Minibinder mutations against a Sel1 repeat family protein

The target was a Sel1 repeat family protein from a Rhodospirillaceae bacterium.

Target sequence: MRFHWMIAFATAALATQAAYSADAPKPTWSQEVTECDRQAAHGDDPWHVAPPREKKDMNFATAIPACLEAVKKDPENPRLNYQMGRLYGYSGQWEKGMPYRKKAVDLKYPQSLFVIGWLYLSGDTIDKKDPCLTQTMWRESAKSNRLAAQVALPHYTKTGAFKGCGLNIPDTEMMGYLEAASKQTNGDFYTGLLIKELQADLKK

Starting binder: MSEEEKEKREKRIEEIAEEIIEKYGLDEEVAEALREAARNNEELREKFKKKHPELYKLFLDFVVYVLFGKNVF

Predicted starting complex, target first:
């Protein structure tokens, strides 16, 4: 029975793939490099436009005013709102950062969706864990081709982190995320290992 | 990702393997197998996965944290 249905499998796979998309959004916001970008870009944010700045190399006294100015000039830019939230988070000013994090999430910035999902999972800086919000935020981030969400969502589904949330993401959808993630490993061994392990688990 | 960034992540994953070894008091044979699984020895990784599936799940969970969670902001 398995060997005569290769065409049927391809047809079913195409129909299943049509139920979701993992394409990254094309930026509708300015790609102009600002001083905020130079001071606060995250290297793992695929949409950063300046060389990355790690936490240990940040100067909050200069970076925070630079990002406040950039957001003031371009308030609907999700990249700048994300970076403003990043600076306030790293400087221990969580309450000041939350409006900017919320803005970037509301604008569907894939990096911000991944970050807020992580905060709801860990409960760090958010007093109340909410893994069900993690699940929905990471699903949206993964649909926008964010590699970290495409791996983390299947991983934490496997660990049971989303048990009881009432949302059952189909295995075919999660396999689609892992396939998209496999095209983005850039040769990283451990990312490739995670993807292989998760693909094998979904096939069981 | 630059070669420098890859090297830092690999070193961090090795440190996590040592943390697991210490926290759970693994004997020397099991500890050595986890170290090899953490680096790049596929045969020892599969042997460790079969023999210690719960520690292997913990190791992968720490890999996810190192790659995507530690510096997520």
């Amino acid at each position: 029975m398995r060997f005569h249905w290769m065409i049927a499998f391809a047809t079913a796979a195409l129909a299943t793939q049509a139920a979701y998309s993992a394409d990254a959004p094309k930026p509708t916001w300015s790609q102009e490099v600002t001083e905020c970008d130079r001071q606060a870009a995250h290297g793992d944010d695929p949409w950063h436009v300046a060389p990355p700045r790690e936490k240990k190399d940040m100067n909050f006294a200069t970076a925070i005013p630079a990002c406040l100015e950039a957001v003031k000039k371009d308030p609907e830019n999700p990249r700048l709102n994300y970076q403003m939230g990043r600076l306030y988070g790293y400087s221990g000013q969580w309450e000041k950062g939350m409006p900017y994090r919320k803005k970037a999430v509301d604008l569907k910035y894939p990096q911000s969706l991944f970050v807020i999902g992580w905060l709801y999972l860990s409960g760090d800086t958010i007093d109340k864990k909410d893994p069900c919000l993690t699940q929905t935020m990471w699903r949206e981030s993964a649909k926008s081709n964010r590699l970290a969400a495409q791996v983390a969502l299947p991983h934490y589904t496997k660990t049971g982190a989303f048990k009881g949330c009432g949302l059952n993401i189909p295995d075919t959808e999660m396999m689609g995320y892992l396939e998209a993630a496999s095209k983005q490993t850039n040769g990283d061994f451990y990312t490739g290992l995670l993807i292989k392990e998760l693909q094998a688990d979904l096939k069981k | 990702m630059s070669e420098e960034e890859k090297e830092k992540r690999e070193k961090r994953i090795e440190e996590i393997a040592e943390e697991i070894i210490e926290k759970y008091g693994l004997d020397e044979e099991v500890a050595e197998a986890l170290r090899e699984a953490a680096r790049n020895n596929e045969e020892l990784r599969e042997k460790f996965k079969k023999k210690h599936p719960e520690l292997y799940k913990l190791f992968l969970d720490f890999v996810v944290y190192v790659l995507f969670g530690k510096n997520v902001f």

All structures and outcomes here were computed by a prediction model, and no binding was measured.

Trial 1, Arg39Asp + Asn71Gln, was predicted to bind worse than the starting binder, which remained the template. Position 39 made little contact either way. Gln71 reached target Gln111 and Arg146 but lost Asn71's backbone hydrogen bond to target His42. Binder Phe73 also lost backbone bonds, suggesting that the longer side chain displaced the tail.

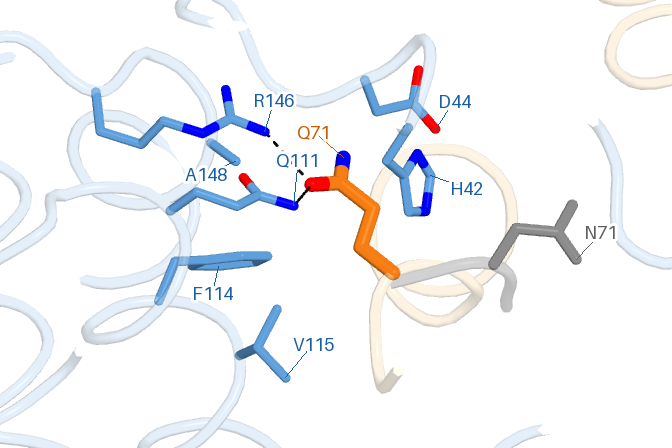
Asn71Gln (old side chain gray, new orange) with target His42, Gln111 and Arg146 in blue. Each close-up shows one of several predicted models, with close polar atoms joined by dashes; a bond that most other predictions lack is treated as absent in the text.

Trial 2, Lys6Thr + Glu46His + Phe68Ile + Phe73Val, was predicted to be severely damaging. The model could not place the binder reliably. In the template, Phe68 lay against target Phe114, Leu147, Ala148 and Val151, and Phe73 against a patch around target Tyr90. Removing these rings may have cost important packing, although neither change was tested alone.

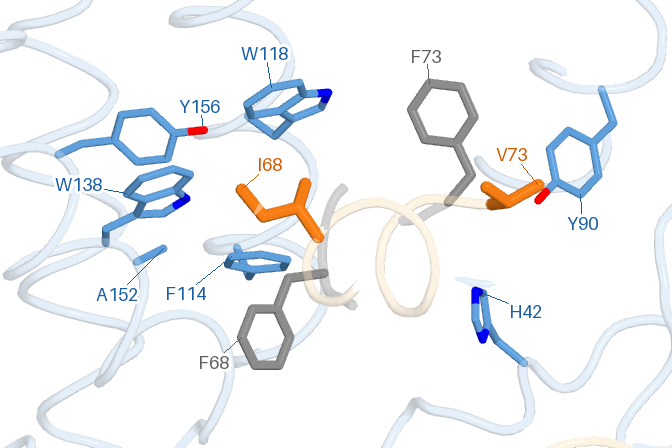
Phe68Ile and Phe73Val with target Tyr90, Phe114 and Trp118.

In trial 3, Lys8Ile + Phe73Arg was predicted to be tolerated, with no gain, and was not kept. Position 8 had no steady partner. Arg73 gave up most of the ring's packing but retained backbone bonds to target His42 and Tyr90 and formed a salt bridge with target Asp124, which may have compensated.

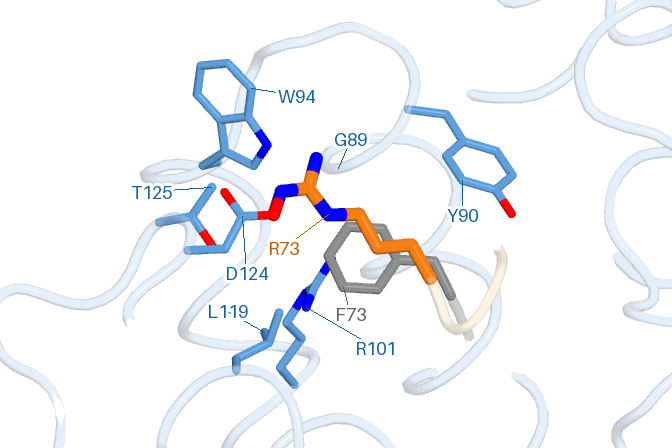
Phe73Arg with target Tyr90, Arg101 and Asp124.

Trial 4, Met1Leu + Ile13Tyr + Leu60Trp + Phe68Ser, was far less likely to bind, by the model, and yielded no dependable complex. A small, polar serine probably could not cover Phe68's hydrophobic site. The larger residues at 13 and 60 might also have crowded their respective target partners, Tyr190 and Leu194.

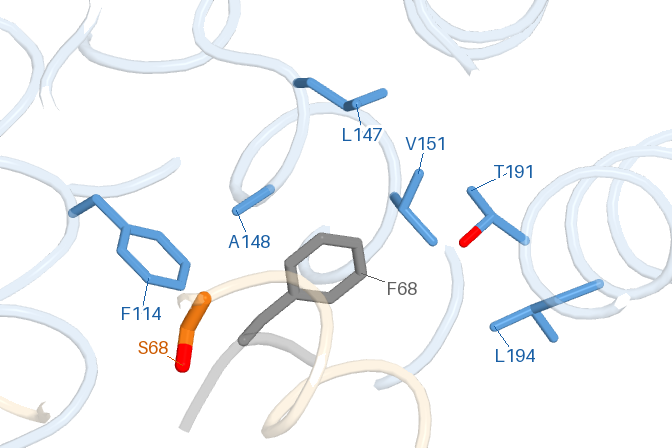
Phe68Ser with target Phe114, Leu147, Ala148 and Val151.

Arg45Ala + Leu60Phe, in trial 5, was expected to hurt. Ala45 lost most of arginine's contact with target Leu193, while Phe60 reached that residue and kept leucine's contacts with target Leu194 and Glu197. The ring may not have made up for the shortened side chain, but the contacts gave no clear explanation.

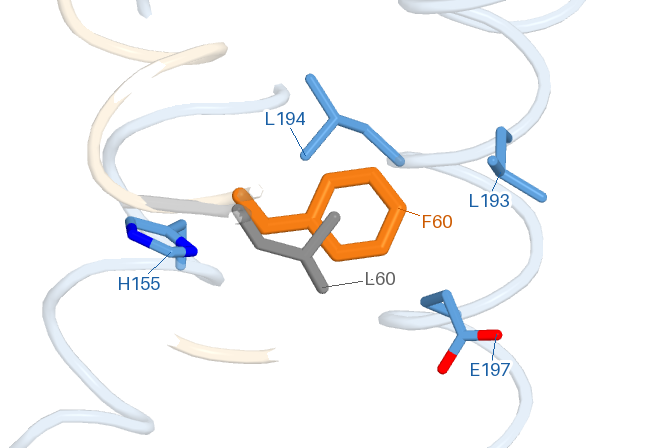
Leu60Phe with target Leu193, Leu194 and Glu197.

Trial 6, Met1Ile + Lys6Gly + Lys49Leu + Asn71Glu, was predicted to impair binding. Positions 1 and 6 lost only glancing contacts. Leu49 removed a salt bridge to target Glu197, and Glu71 brought a negative charge near target Glu54, so poorer charge matching was a plausible cause.

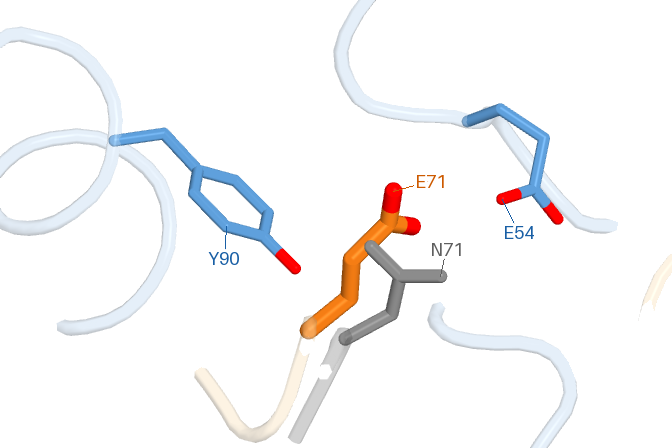
Asn71Glu with target Glu54 and Tyr90.

With Ala38Tyr + Arg45Pro + Tyr56Arg + Leu67Lys, trial 7 was predicted to bind much worse. No trustworthy pose emerged. The template's Tyr56 had hydrogen bonded to target Glu197, and its Leu67 had rested on target Tyr190. Besides altering those positions, the trial put proline inside the third helix, possibly disrupting it.

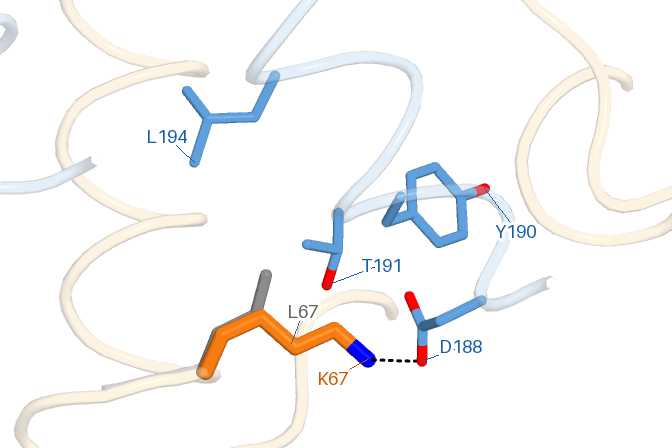
Leu67Lys with target Asp188, Tyr190, Thr191 and Leu194.

Trial 8, Arg39Lys + Phe68Leu, was expected to hurt greatly. Position 39 stayed positively charged and peripheral, making 68 the likelier cause. Leu68 still touched target Ala148 and Val151 but no longer packed against target Phe114 or Leu147. Hydrophobicity alone seemed insufficient at a site that the broad aromatic ring had spanned.

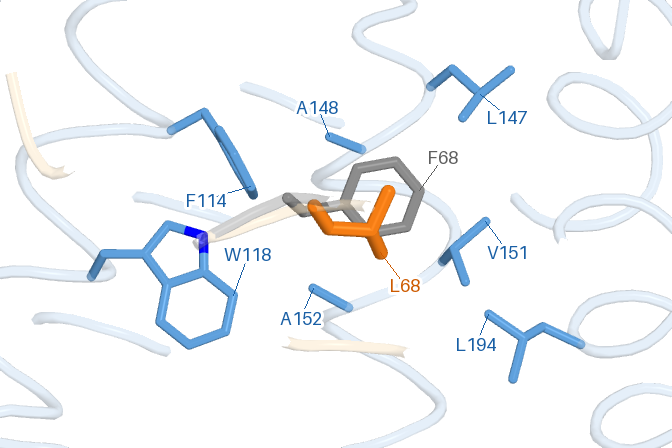
Phe68Leu with target Phe114, Leu147, Ala148 and Val151.

Trial 9, Asn40Pro + Val66Gly, was predicted to bind far better and became the template. Asn40 had only grazed target Phe189, whereas Pro40 packed against it, joined by binder Arg45. Binder Met1 also gained a backbone hydrogen bond with target Asn186. Proline may have stiffened the loop while offering the ring a nonpolar face. Position 66 had no steady contact before or after, though an indirect contribution remained possible.

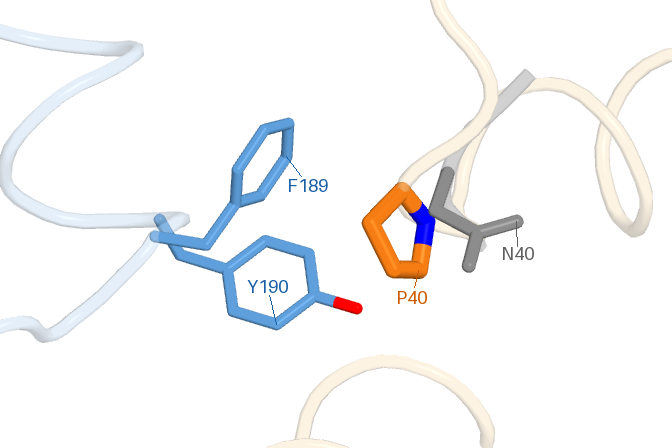
Asn40Pro with target Phe189 and Tyr190.

In trial 10, Pro40Val + Phe73Trp was predicted to be highly damaging relative to the new template. Val40 lost the contact with target Phe189, and binder Met1 came away from target Asn186 and Asp188. Trp73 packed more widely than phenylalanine, reaching target Arg101 and Thr125, but any benefit was apparently outweighed.

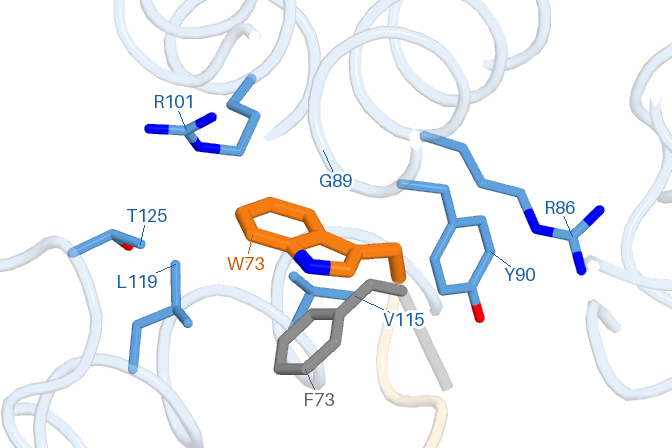
Phe73Trp with target Tyr90, Arg101 and Thr125.

Trial 11, Arg9Tyr + Glu10Ala + Pro40Leu + Leu67Val, was predicted to impair binding sharply. Tyr9 lost arginine's salt bridge to target Asp188, Leu40 left target Phe189, and positions 9, 10 and 67 stopped packing against target Tyr190. Together, these losses probably loosened the hold on that stretch of the target.

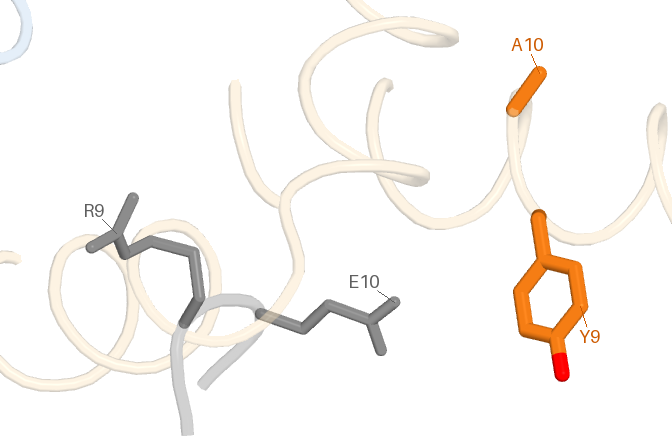
Arg9Tyr and Glu10Ala, with the old binder overlaid on the new pose.

Ile13Lys + Asp61Tyr + Gly69Phe + Val72Lys made the trial 12 design much less likely to bind, by the model. Tyr61 traded a hydrogen bond to target His155 for packing, and Lys13 stayed on target Tyr190. Val72 had nestled against target Phe114, Val115 and Trp118, but Lys72 merely brushed Val115, while binder Phe69 now met Phe114. Added charge and bulk may have pushed the tail off this nonpolar patch.

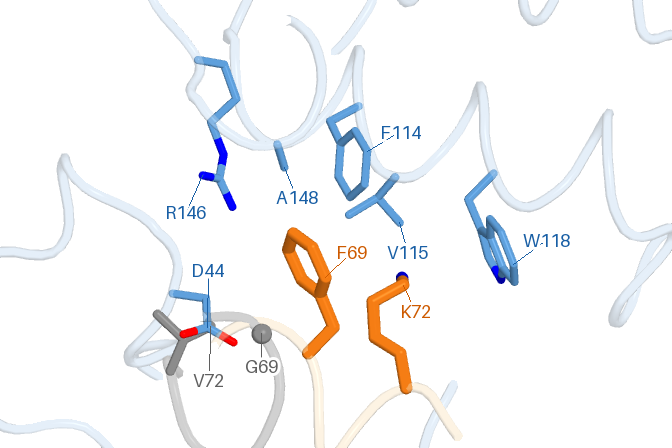
Val72Lys and Gly69Phe with target Phe114, Val115 and Trp118, the old binder overlaid on the new pose.

Trial 13, Leu67Gln + Val72Ser, was predicted to bind worse. Gln67 exchanged packing against target Tyr190 for hydrogen bonds to target Asp188 and Thr191, while Ser72 only skimmed valine's former partners. The new polar bonds apparently did not repay the lost hydrophobic contact.

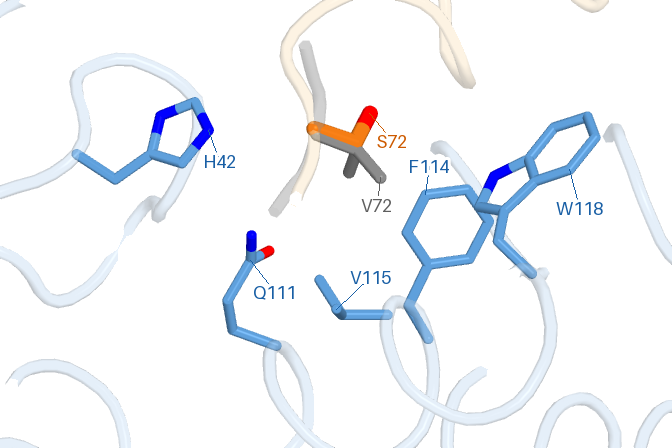
Val72Ser with target Phe114, Val115 and Trp118.

In trial 14, Glu10Leu + Glu36Lys + Val63Ile + Phe73Leu was predicted to improve binding, and all four mutations entered the template. Leu73 packed less widely than phenylalanine, against target Gly89 and Tyr90, and its backbone bonded to target Tyr82 in place of Tyr90. Ile63 stayed on target Leu194, Leu10 had less contact with target Tyr190, and position 36 still lacked a steady partner. These contacts did not explain the gain or single out a mutation.

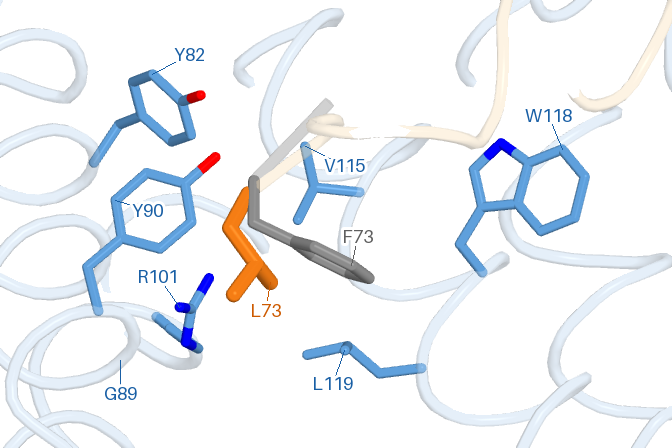
Phe73Leu with target Tyr82, Gly89 and Tyr90.

Trial 15, Ala38Leu + Val72Trp, was expected to hurt and was not kept. Position 38 retained its backbone bond to target Tyr190. Trp72 reached target Asp44 and Arg146 but lost valine's contact with target Trp118, and binder Leu73 slipped off target Tyr90. The indole may have been too large for the tail to stay seated.

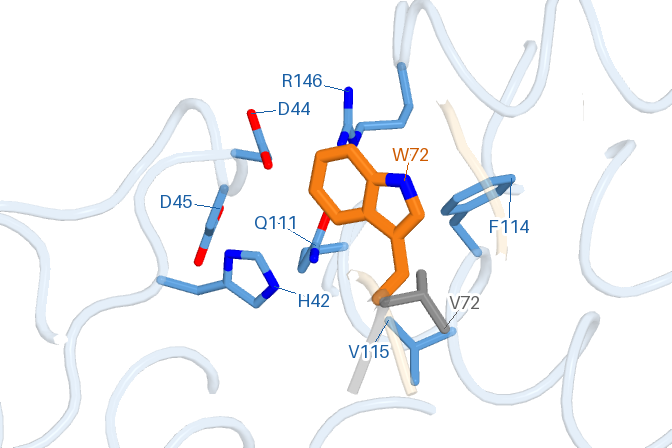
Val72Trp with target Asp44, Phe114 and Arg146.

The best design came from trial 14 and carried Glu10Leu + Glu36Lys + Asn40Pro + Val63Ile + Val66Gly + Phe73Leu. It was predicted to bind far better than the starting binder, with a confidently modelled interface.

Final binder: MSEEEKEKRLKRIEEIAEEIIEKYGLDEEVAEALRKAARPNEELREKFKKKHPELYKLFLDFIVYGLFGKNVL

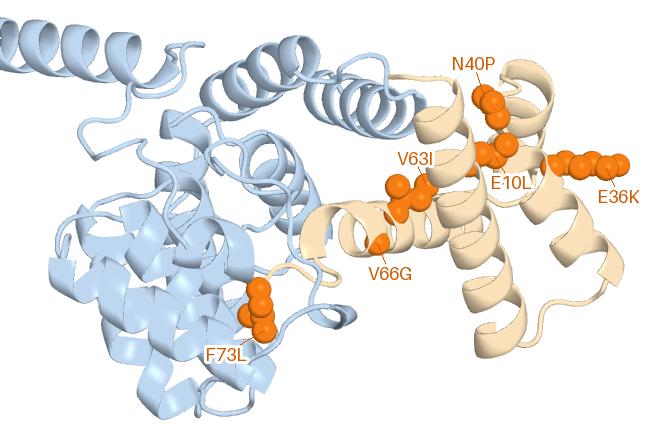
The final complex, with the target pale blue, the binder pale orange and the mutated side chains as orange spheres.

Overall, the predictions favored phenylalanine at binder position 68 against target Phe114 and Leu147, and a compact, nonpolar valine at 72 against target Phe114 and Trp118. They also favored binder Pro40, introduced with Gly66, on target Phe189, and aliphatic residues at 13, 60, 63 and 67 around target Tyr190 and Leu194. The preferred design paired binder Arg9 with target Asp188, binder Lys49 and Tyr56 with target Glu197, and binder Asp61 with target His155. Position 73 accepted phenylalanine, arginine or leucine, each with backbone hydrogen bonds to the target. Although mutations were always tested in combination, the predictions argued against shrinking Phe68, replacing Pro40 or Leu67, lengthening Asn71, or making position 72 polar or bulky.